The target was a nitroreductase family deazaflavin-dependent oxidoreductase from Actinomycetes.

Target sequence: MDNDEIVQAFRANDGEVGGLWEGKTLVLLHHVGRRSGKQFVAPLVAAPDGDTYVVCGSVGGADEDPQWVANLEAGTGPATIELGPATFTVDYDVIRPGDQRWAETYEVWREYWPATRDYEKKTQRRFPMVRLHVPPSA

Starting nanobody, numbered sequentially along its chain: QVKLEESGGGLVQAGGSLRLSCAASGSISSLYAMGWFRQAPGKEREFVADIRWSDDSTYYADSVKGRFTIYRDNYKNTVYLQMNSLKPEDTAVYYCNAPIAFPDAPYWGQGTQVTVSS

Structure prediction before any mutation:
């Protein structure tokens, strides 16, 4: 399955893709290449934390950050995400390892995606995260 | 875009062996690593093993270390997981995984079932 197939399944099934993602929340993150201006859609696991969601730039323990973090950081917001059947315009915080919020945010992420503990062992890089502020349904 | 296709799953008795294959096609020169996750029914998905694309270094979860071997065929863009001394606890759907830094999120296969009977 490639990412276009994941995006198609996500959109056809109100955010449910099945398989490995069963029981996990996904978002489709829309981001703009900071150099190219090209638009991208990234399906990401998103850890719920109250009315926010945390996405993590772990890249399976790679030594480099994913470009979508830098693309969001270069942007001034807001971001577009798809969550469930809906599309949101959301404010976000890029939370890098030097941020006082990083350690607490990372624990939220690791509880939701425990394989992150294996990723930590493969690199000296500490992973940036993004907190997405999604308005509550009311 | 990268497409991942798994094969090699099946039914095997405890103590037996299986070899899983994952073939990658498309823009594979930018891959960081290829490897495997697994998920048993009602359990959290867990990392199994991967191999770094740049230098073939390998990493294993503690639960499989010494029993499983990951290796690649550079000519075929294929990663293999040799699974020896299989236990009923290894029963799961095994998913090929390829993390990438750009442009998108990690790539995943559709999964292949491994069933280890006692």
């Amino acid at each position: 399955m490639d990412n276009d197939e994941i995006v198609q399944a996500f959109r056809a099934n109100d955010g449910e893709v099945g398989g490995l993602w069963e029981g996990k929340t996904l978002v489709l993150l829309h981001h703009v290449g900071r150099r190219s201006g090209k638009q991208f859609v990234a399906p990401l696991v998103a850890a719920p934390d109250g009315d926010t969601y945390v996405v993590c730039g772990s890249v399976g323990g790679a030594d480099e950050d994913p470009q979508w973090v830098a693309n969001l950081e270069a942007g001034t917001g807001p971001a577009t995400i798809e969550l469930g059947p809906a599309t949101f315009t959301v404010d976000y915080d890029v939370i890098r390892p030097g941020d006082q919020r990083w350690a607490e945010t990372y624990e939220v992420w690791r509880e939701y995606w425990p394989a992150t503990r294996d990723y930590e062992k493969k690199t000296q890089r500490r992973f940036p995260m993004v907190r997405l502020h999604v308005p509550p349904s009311a | 875009q990268v497409k991942l296709e798994e094969s090699g799953g099946g039914l095997v008795q405890a103590g037996g062996s299986l070899r899983l294959s994952c073939a990658a096609s498309g823009s594979i020169s930018s891959l960081y690593a290829m490897g495997w996750f697994r998920q048993a029914p009602g359990k959290e998905r867990e990392f199994v093993a991967d191999i770094r694309w740049s230098d073939d270094s390998t990493y294993y979860a503690d639960s499989v270390k010494g029993r499983f071997t990951i290796y690649r065929d550079n000519y075929k863009n294929t990663v293999y997981l040799q699974m020896n001394s299989l236990k009923p606890e290894d029963t799961a759907v095994y998913y090929c995984n390829a993390p990438i830094a750009f442009p998108d999120a990690p790539y995943w296969g559709q999964g292949t079932q491994v069933t280890v009977s006692s």

All structures and binding outcomes here were predicted by computation, and none has been measured.

## Asp50Asn and Asp104Lys

Together, Asp50Asn and Asp104Lys left predicted affinity far lower than in the starting design, the first template. In the binder's CDR2, Asp50 had formed a salt bridge with target Lys122, while Asp104 in CDR3 had only grazed target Ala42. The variant could not be placed reliably on the target. Neutral asparagine cannot form that salt bridge, a plausible cost, although the charge reversal at 104 may also have mattered.

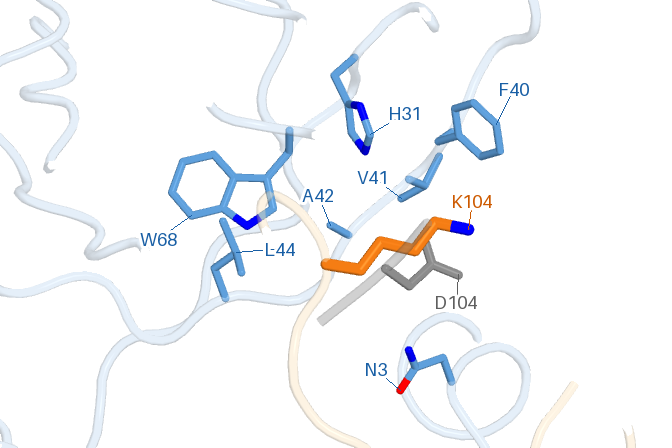
Asp104Lys overlaid on the template's pose near target Phe40, Ala42 and Trp68, with the old side chain gray, the new one orange and target residues blue. Here and below, any dashes link polar atoms that lie close in one sampled model; the text follows the consensus of the predictions, so the two can differ.

## Pro103Asp and Asp104Phe

With Pro103Asp and Asp104Phe in CDR3, modelled binding weakened sharply. The new Phe104 rested against target Leu44, but Asp103 merely brushed target Val59, and the binder's neighboring Phe102 lost its contact with target Phe40. Removing a rigid proline and moving the negative charge may have rearranged the loop at a cost the new hydrophobic contact could not repay.

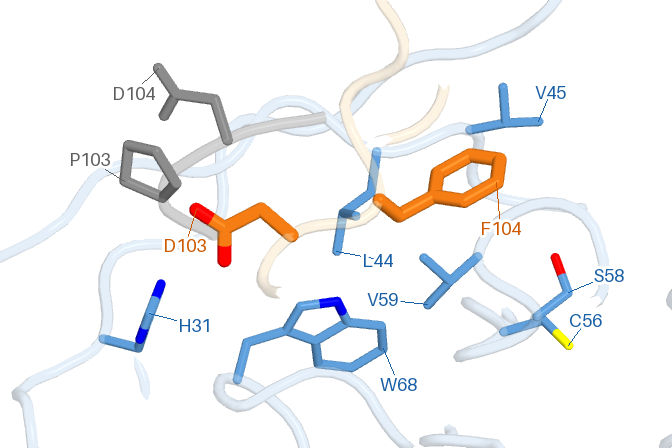
Pro103Asp and Asp104Phe near target Leu44, Val59 and Trp68, with the template overlaid on the new pose.

## Asp50Tyr and Pro106Ser

For the Asp50Tyr and Pro106Ser variant, predicted affinity fell steeply, and no dependable binding arrangement emerged. Pro106 in CDR3 had hardly reached target Asn3. The likelier culprit was the bulky, neutral ring at binder position 50, which took away the charge partner of target Lys122, but neither substitution was tested alone.

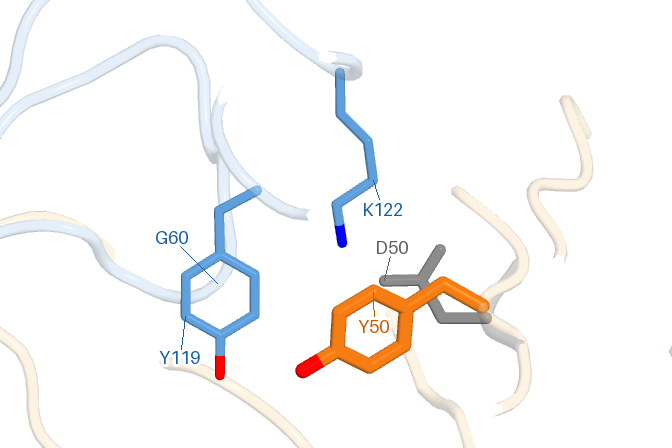
Asp50Tyr overlaid on the template's pose beside target Gly60, Tyr119 and Lys122.

## Pro103Trp and Ala105Thr

Against the template, Pro103Trp and Ala105Thr in CDR3 were predicted to leave binding about the same. Where proline had skimmed target His31 and Phe40, the broad tryptophan ring lay against both and reached Gln67. Meanwhile, Thr105 kept only a trace of the alanine's contact with target Pro43. The gain and loss may have cancelled, and neither substitution was kept.

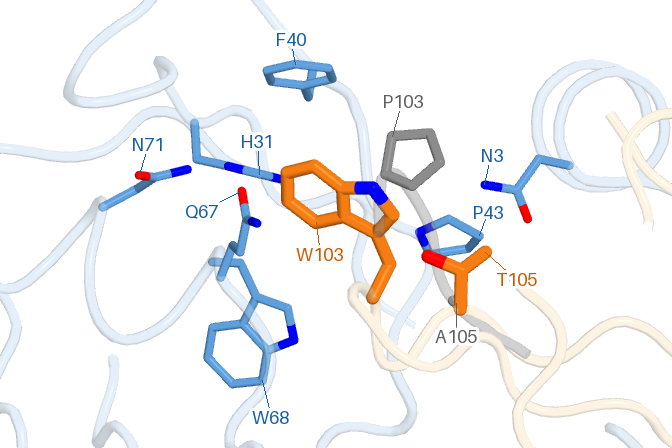
Pro103Trp and Ala105Thr near target His31, Phe40, Pro43 and Gln67, with the template overlaid on the new pose.

## Arg52Lys and Ala105Glu

Arg52Lys in CDR2 and Ala105Glu in CDR3 left computed affinity much lower, with no trustworthy model of the complex. The binder's Arg52 had formed a salt bridge with target Asp63 and a hydrogen bond to the backbone of target Lys122. Lysine keeps the charge but lacks arginine's branched tip, so it might not serve both partners. Glutamate also put a charge where a small alanine had sat against target Pro43.

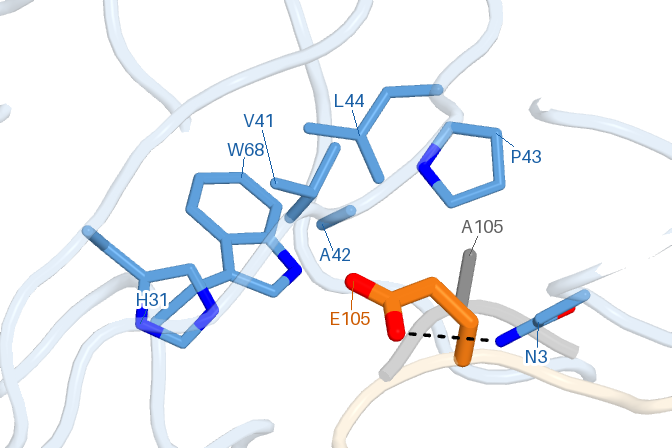
Ala105Glu near target Ala42, Pro43 and Leu44.

## Pro99Lys and Asp104Gln

With Pro99Lys and Asp104Gln in CDR3, predicted binding weakened greatly. The binder's Pro99 had nestled against target Val59 and Gly60, an uncharged patch that may suit a long, charged lysine poorly. Glutamine also removed the negative charge at 104. The variant's position on the target was too uncertain for contacts to explain the loss.

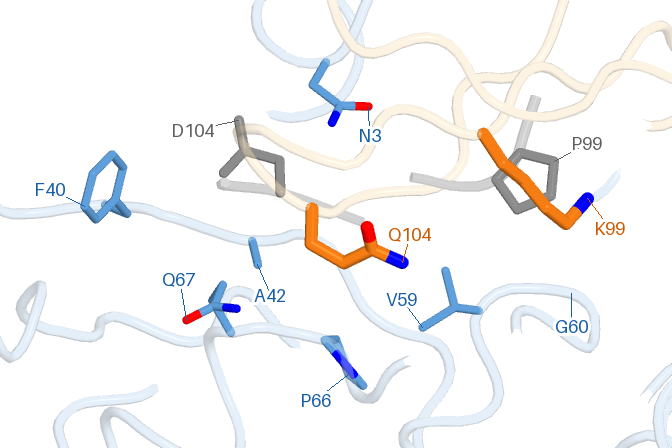
Pro99Lys and Asp104Gln overlaid on the template's pose near target Ala42, Val59, Gly60 and Gln67.

## Ala33Phe and Pro106Gln

For the Ala33Phe and Pro106Gln variant, predicted affinity rose, and it became the template. Ala33 in CDR1 had made no consistent contact, whereas phenylalanine reached target Gly60, Gly61, Ala62 and Lys122. Glycine and alanine leave the backbone accessible, offering a surface on which a flat ring can lie. Gln106 in CDR3 made only glancing contacts, so Phe33 looked like the main contributor, though it was not isolated.

Elsewhere, binder Tyr32 gained contact with target Val59 and a hydrogen bond to target Glu64, and binder Asp104 settled against target Pro66. The binder's Pro99 and Ala105 lost their contacts with target Gly60 and Pro43, respectively.

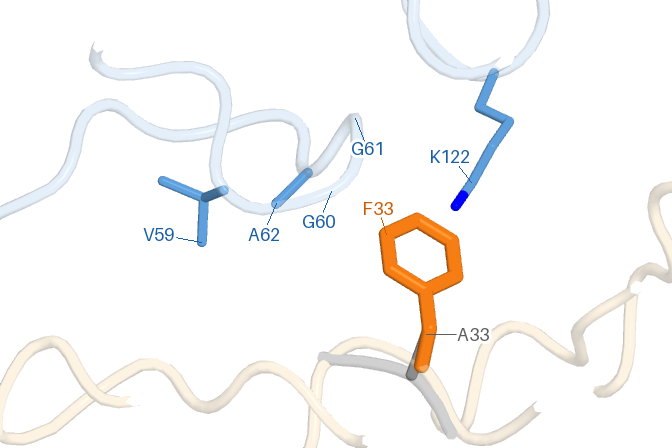
Ala33Phe beside target Gly60, Gly61, Ala62 and Lys122.

## Phe33Leu and Pro99Ile

Against the new template, Phe33Leu and Pro99Ile were predicted to make a far poorer binder, with no well-defined placement. Leucine is hydrophobic but smaller than phenylalanine and not flat, so it may have covered the target's glycine pair less well. Isoleucine also added bulk where the binder's proline had met target Val59.

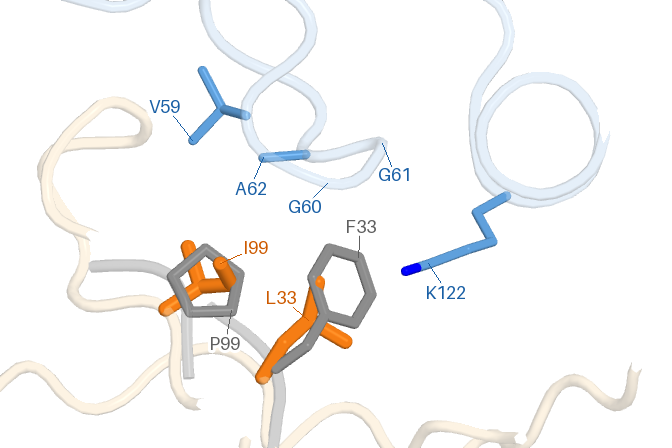
Phe33Leu and Pro99Ile overlaid on the template's pose near target Val59, Gly60, Gly61 and Lys122.

## Asp50Tyr and Gln106Arg

Asp50Tyr and Gln106Arg left expected affinity far lower, and the complex could not be modelled with confidence. Arginine added length and charge at a binder position that had only skirted target Met1, Asn3 and Gly60. Tyrosine again removed the acid paired with target Lys122. That loss recurred with different companion substitutions, strengthening the suspicion that the salt bridge mattered.

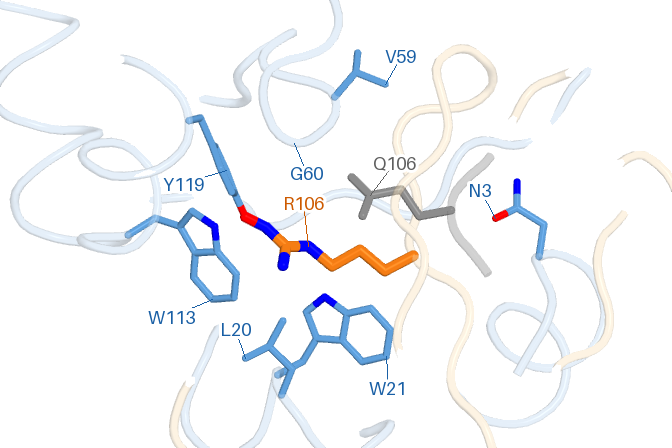
Gln106Arg near target Asn3, Leu20, Trp21 and Gly60.

## Asp104Thr and Gln106Asn

With Asp104Thr and Gln106Asn in CDR3, modelled binding dropped heavily, leaving no reliable pose. In this template, Asp104 lay against target Pro66, Gln67 and Trp68 and hydrogen-bonded to the backbone of Gln67 and Trp68. A carboxylate is a good acceptor for backbone NH groups, and threonine's hydroxyl was probably a poor stand-in. Shortening the lightly engaged Gln106 seemed the smaller change.

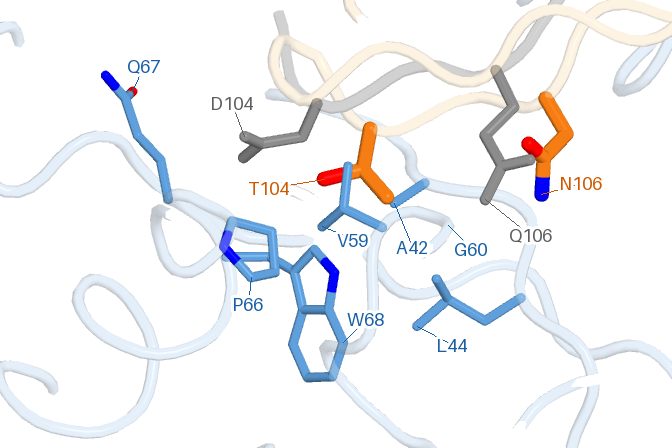
Asp104Thr and Gln106Asn near target Gly60, Pro66, Gln67 and Trp68.

## Tyr32Phe and Asp104Glu

For the Tyr32Phe and Asp104Glu variant, computed affinity fell far below the template's. Phe32 in CDR1 still touched target Val59 and Ala62 but had no hydroxyl to offer target Glu64. The longer Glu104 kept its neighbors and its hydrogen bond to target Gln67, yet lost the one to Trp68. Binder Pro99 also slipped off target Val59. Even conservative substitutions can apparently upset a close fit, though the blame could not be divided.

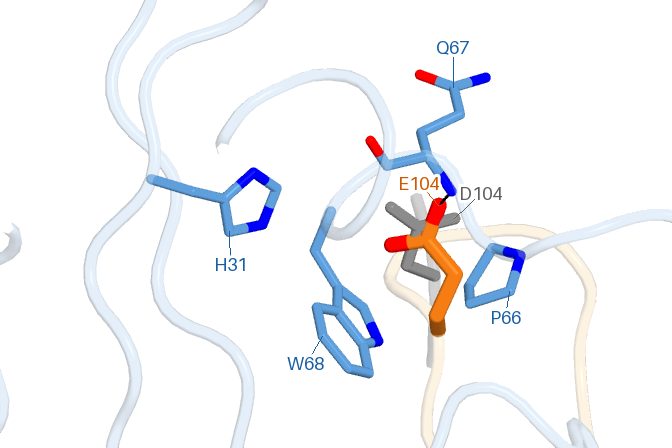
Asp104Glu beside target Pro66, Gln67 and Trp68.

## Pro99Thr and Ile100Gly

Against the template, Pro99Thr and Ile100Gly in CDR3 were predicted to make a better binder, and both were carried forward. Their own contacts did not explain the gain: Thr99 only grazed target Val59, and Gly100 lost even the isoleucine's faint touch there.

Farther along, the backbone of binder Gln106 gained a hydrogen bond to target Asn3, so a more flexible loop may have settled more comfortably. The bond between binder Tyr32 and target Glu64 disappeared, suggesting that it was dispensable and casting more suspicion on Asp104Glu in the previous variant.

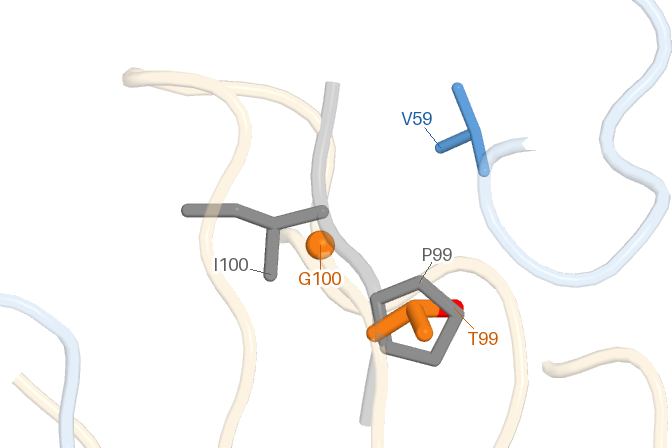
Pro99Thr and Ile100Gly beside target Val59.

## Phe33Ile and Phe102Tyr

Phe33Ile and Phe102Tyr left predicted affinity much lower than in the updated template, with no convincing bound structure. Like leucine earlier, isoleucine removed the binder's flat ring from the target's Gly60 to Ala62 stretch, hinting that hydrophobicity alone was not enough. The hydroxyl added to binder Phe102, which had leaned on target Phe40, could also have hurt.

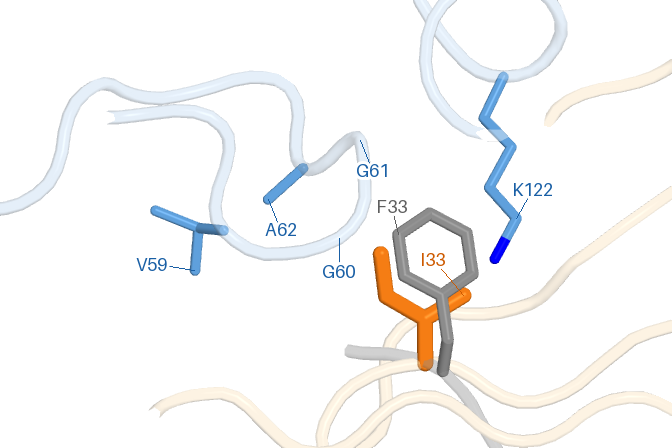
Phe33Ile beside target Gly60, Gly61, Ala62 and Lys122.

## Tyr59Thr and Tyr107Arg

With Tyr59Thr in CDR2 and Tyr107Arg in CDR3, modelled binding held roughly steady, and the template was retained. Thr59 kept the contact with target Lys122 and added Lys121, while Arg107 touched target Asp2 as tyrosine had. Gains elsewhere included a backbone hydrogen bond from binder Tyr60 to target Lys121, but binder Asp104 lost its hold on target Pro66 and Gln67. The interface seemed to trade contacts in one region for those in another.

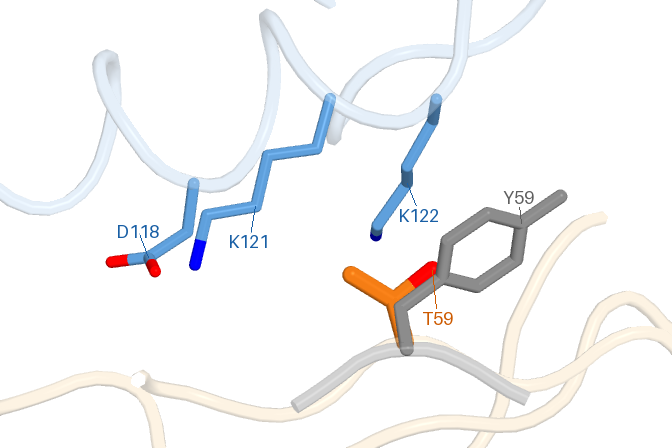
Tyr59Thr beside target Asp118, Lys121 and Lys122.

## Tyr32Asp and Pro103Leu

For the Tyr32Asp and Pro103Leu variant, predicted affinity fell sharply, and its placement was unresolved. Aspartate put a short, charged side chain where the binder's tyrosine ring had covered nonpolar target Val59 and Ala62. Binder Pro103 had rested on target Phe40, but an earlier template had tolerated tryptophan there, making position 32 the stronger suspect.

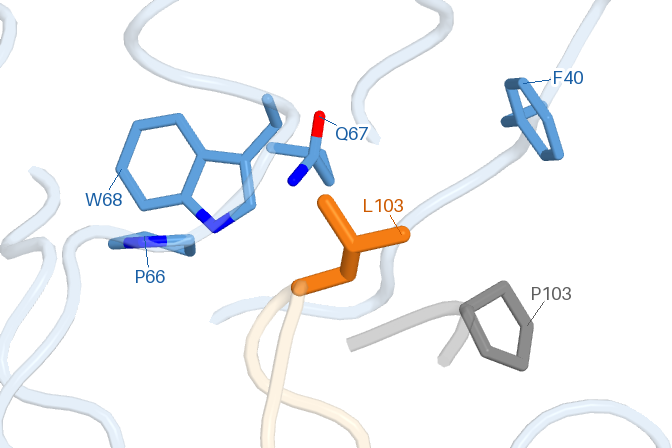
Pro103Leu overlaid on the template's pose near target Phe40, Pro66, Gln67 and Trp68.

## What the predictions favored

The best design carried Ala33Phe, Pro99Thr, Ile100Gly and Pro106Gln. It was predicted to bind far better than the starting nanobody, with a confidently modelled interface.

Final sequence: QVKLEESGGGLVQAGGSLRLSCAASGSISSLYFMGWFRQAPGKEREFVADIRWSDDSTYYADSVKGRFTIYRDNYKNTVYLQMNSLKPEDTAVYYCNATGAFPDAQYWGQGTQVTVSS

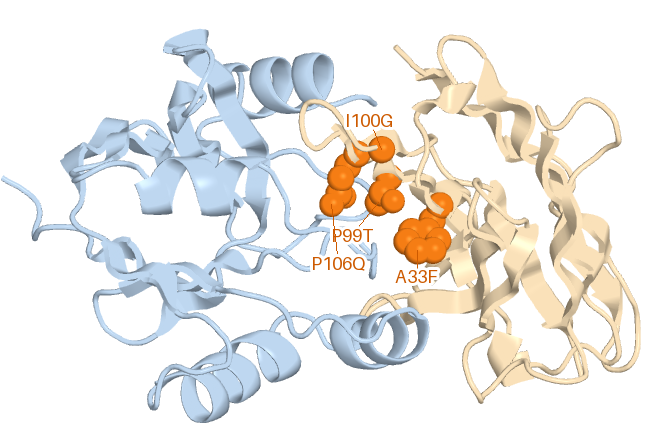
The whole final complex, with the target pale blue, the binder pale orange and the substituted side chains as orange spheres.

Because substitutions came in pairs, the preferences at single positions remain inferences. In CDR1, the predictions favored aromatic rings: Phe33 over the target's Gly60 to Ala62 stretch, and Tyr32 against target Val59 and Ala62. In CDR2 they favored complementary charges, with Asp50 facing target Lys122 and Arg52 facing target Asp63. In CDR3 they favored a short acid, Asp104, against the backbone of target Gln67 and Trp68, along with the small, flexible Thr99 and Gly100 pair. The binder's nonpolar Phe102 and Pro103 covered target Phe40.

The framework also carried much of the modelled interface, although it was never varied. Its Phe37, Arg45, Tyr95 and Trp108 gathered around target Leu20, while its Lys3, Glu44 and Asp62 formed salt bridges with target Glu5, Lys24 and Lys121, respectively.

Binder positions 59, 103, 105 and 107 tolerated some change without a predicted gain. The predictions argued against removing the acid at 50, replacing the rings at 32 or 33, or putting lysine or isoleucine at 99. Keeping the charge was no guarantee either, since variants containing Arg52Lys or Asp104Glu were both expected to bind far more weakly.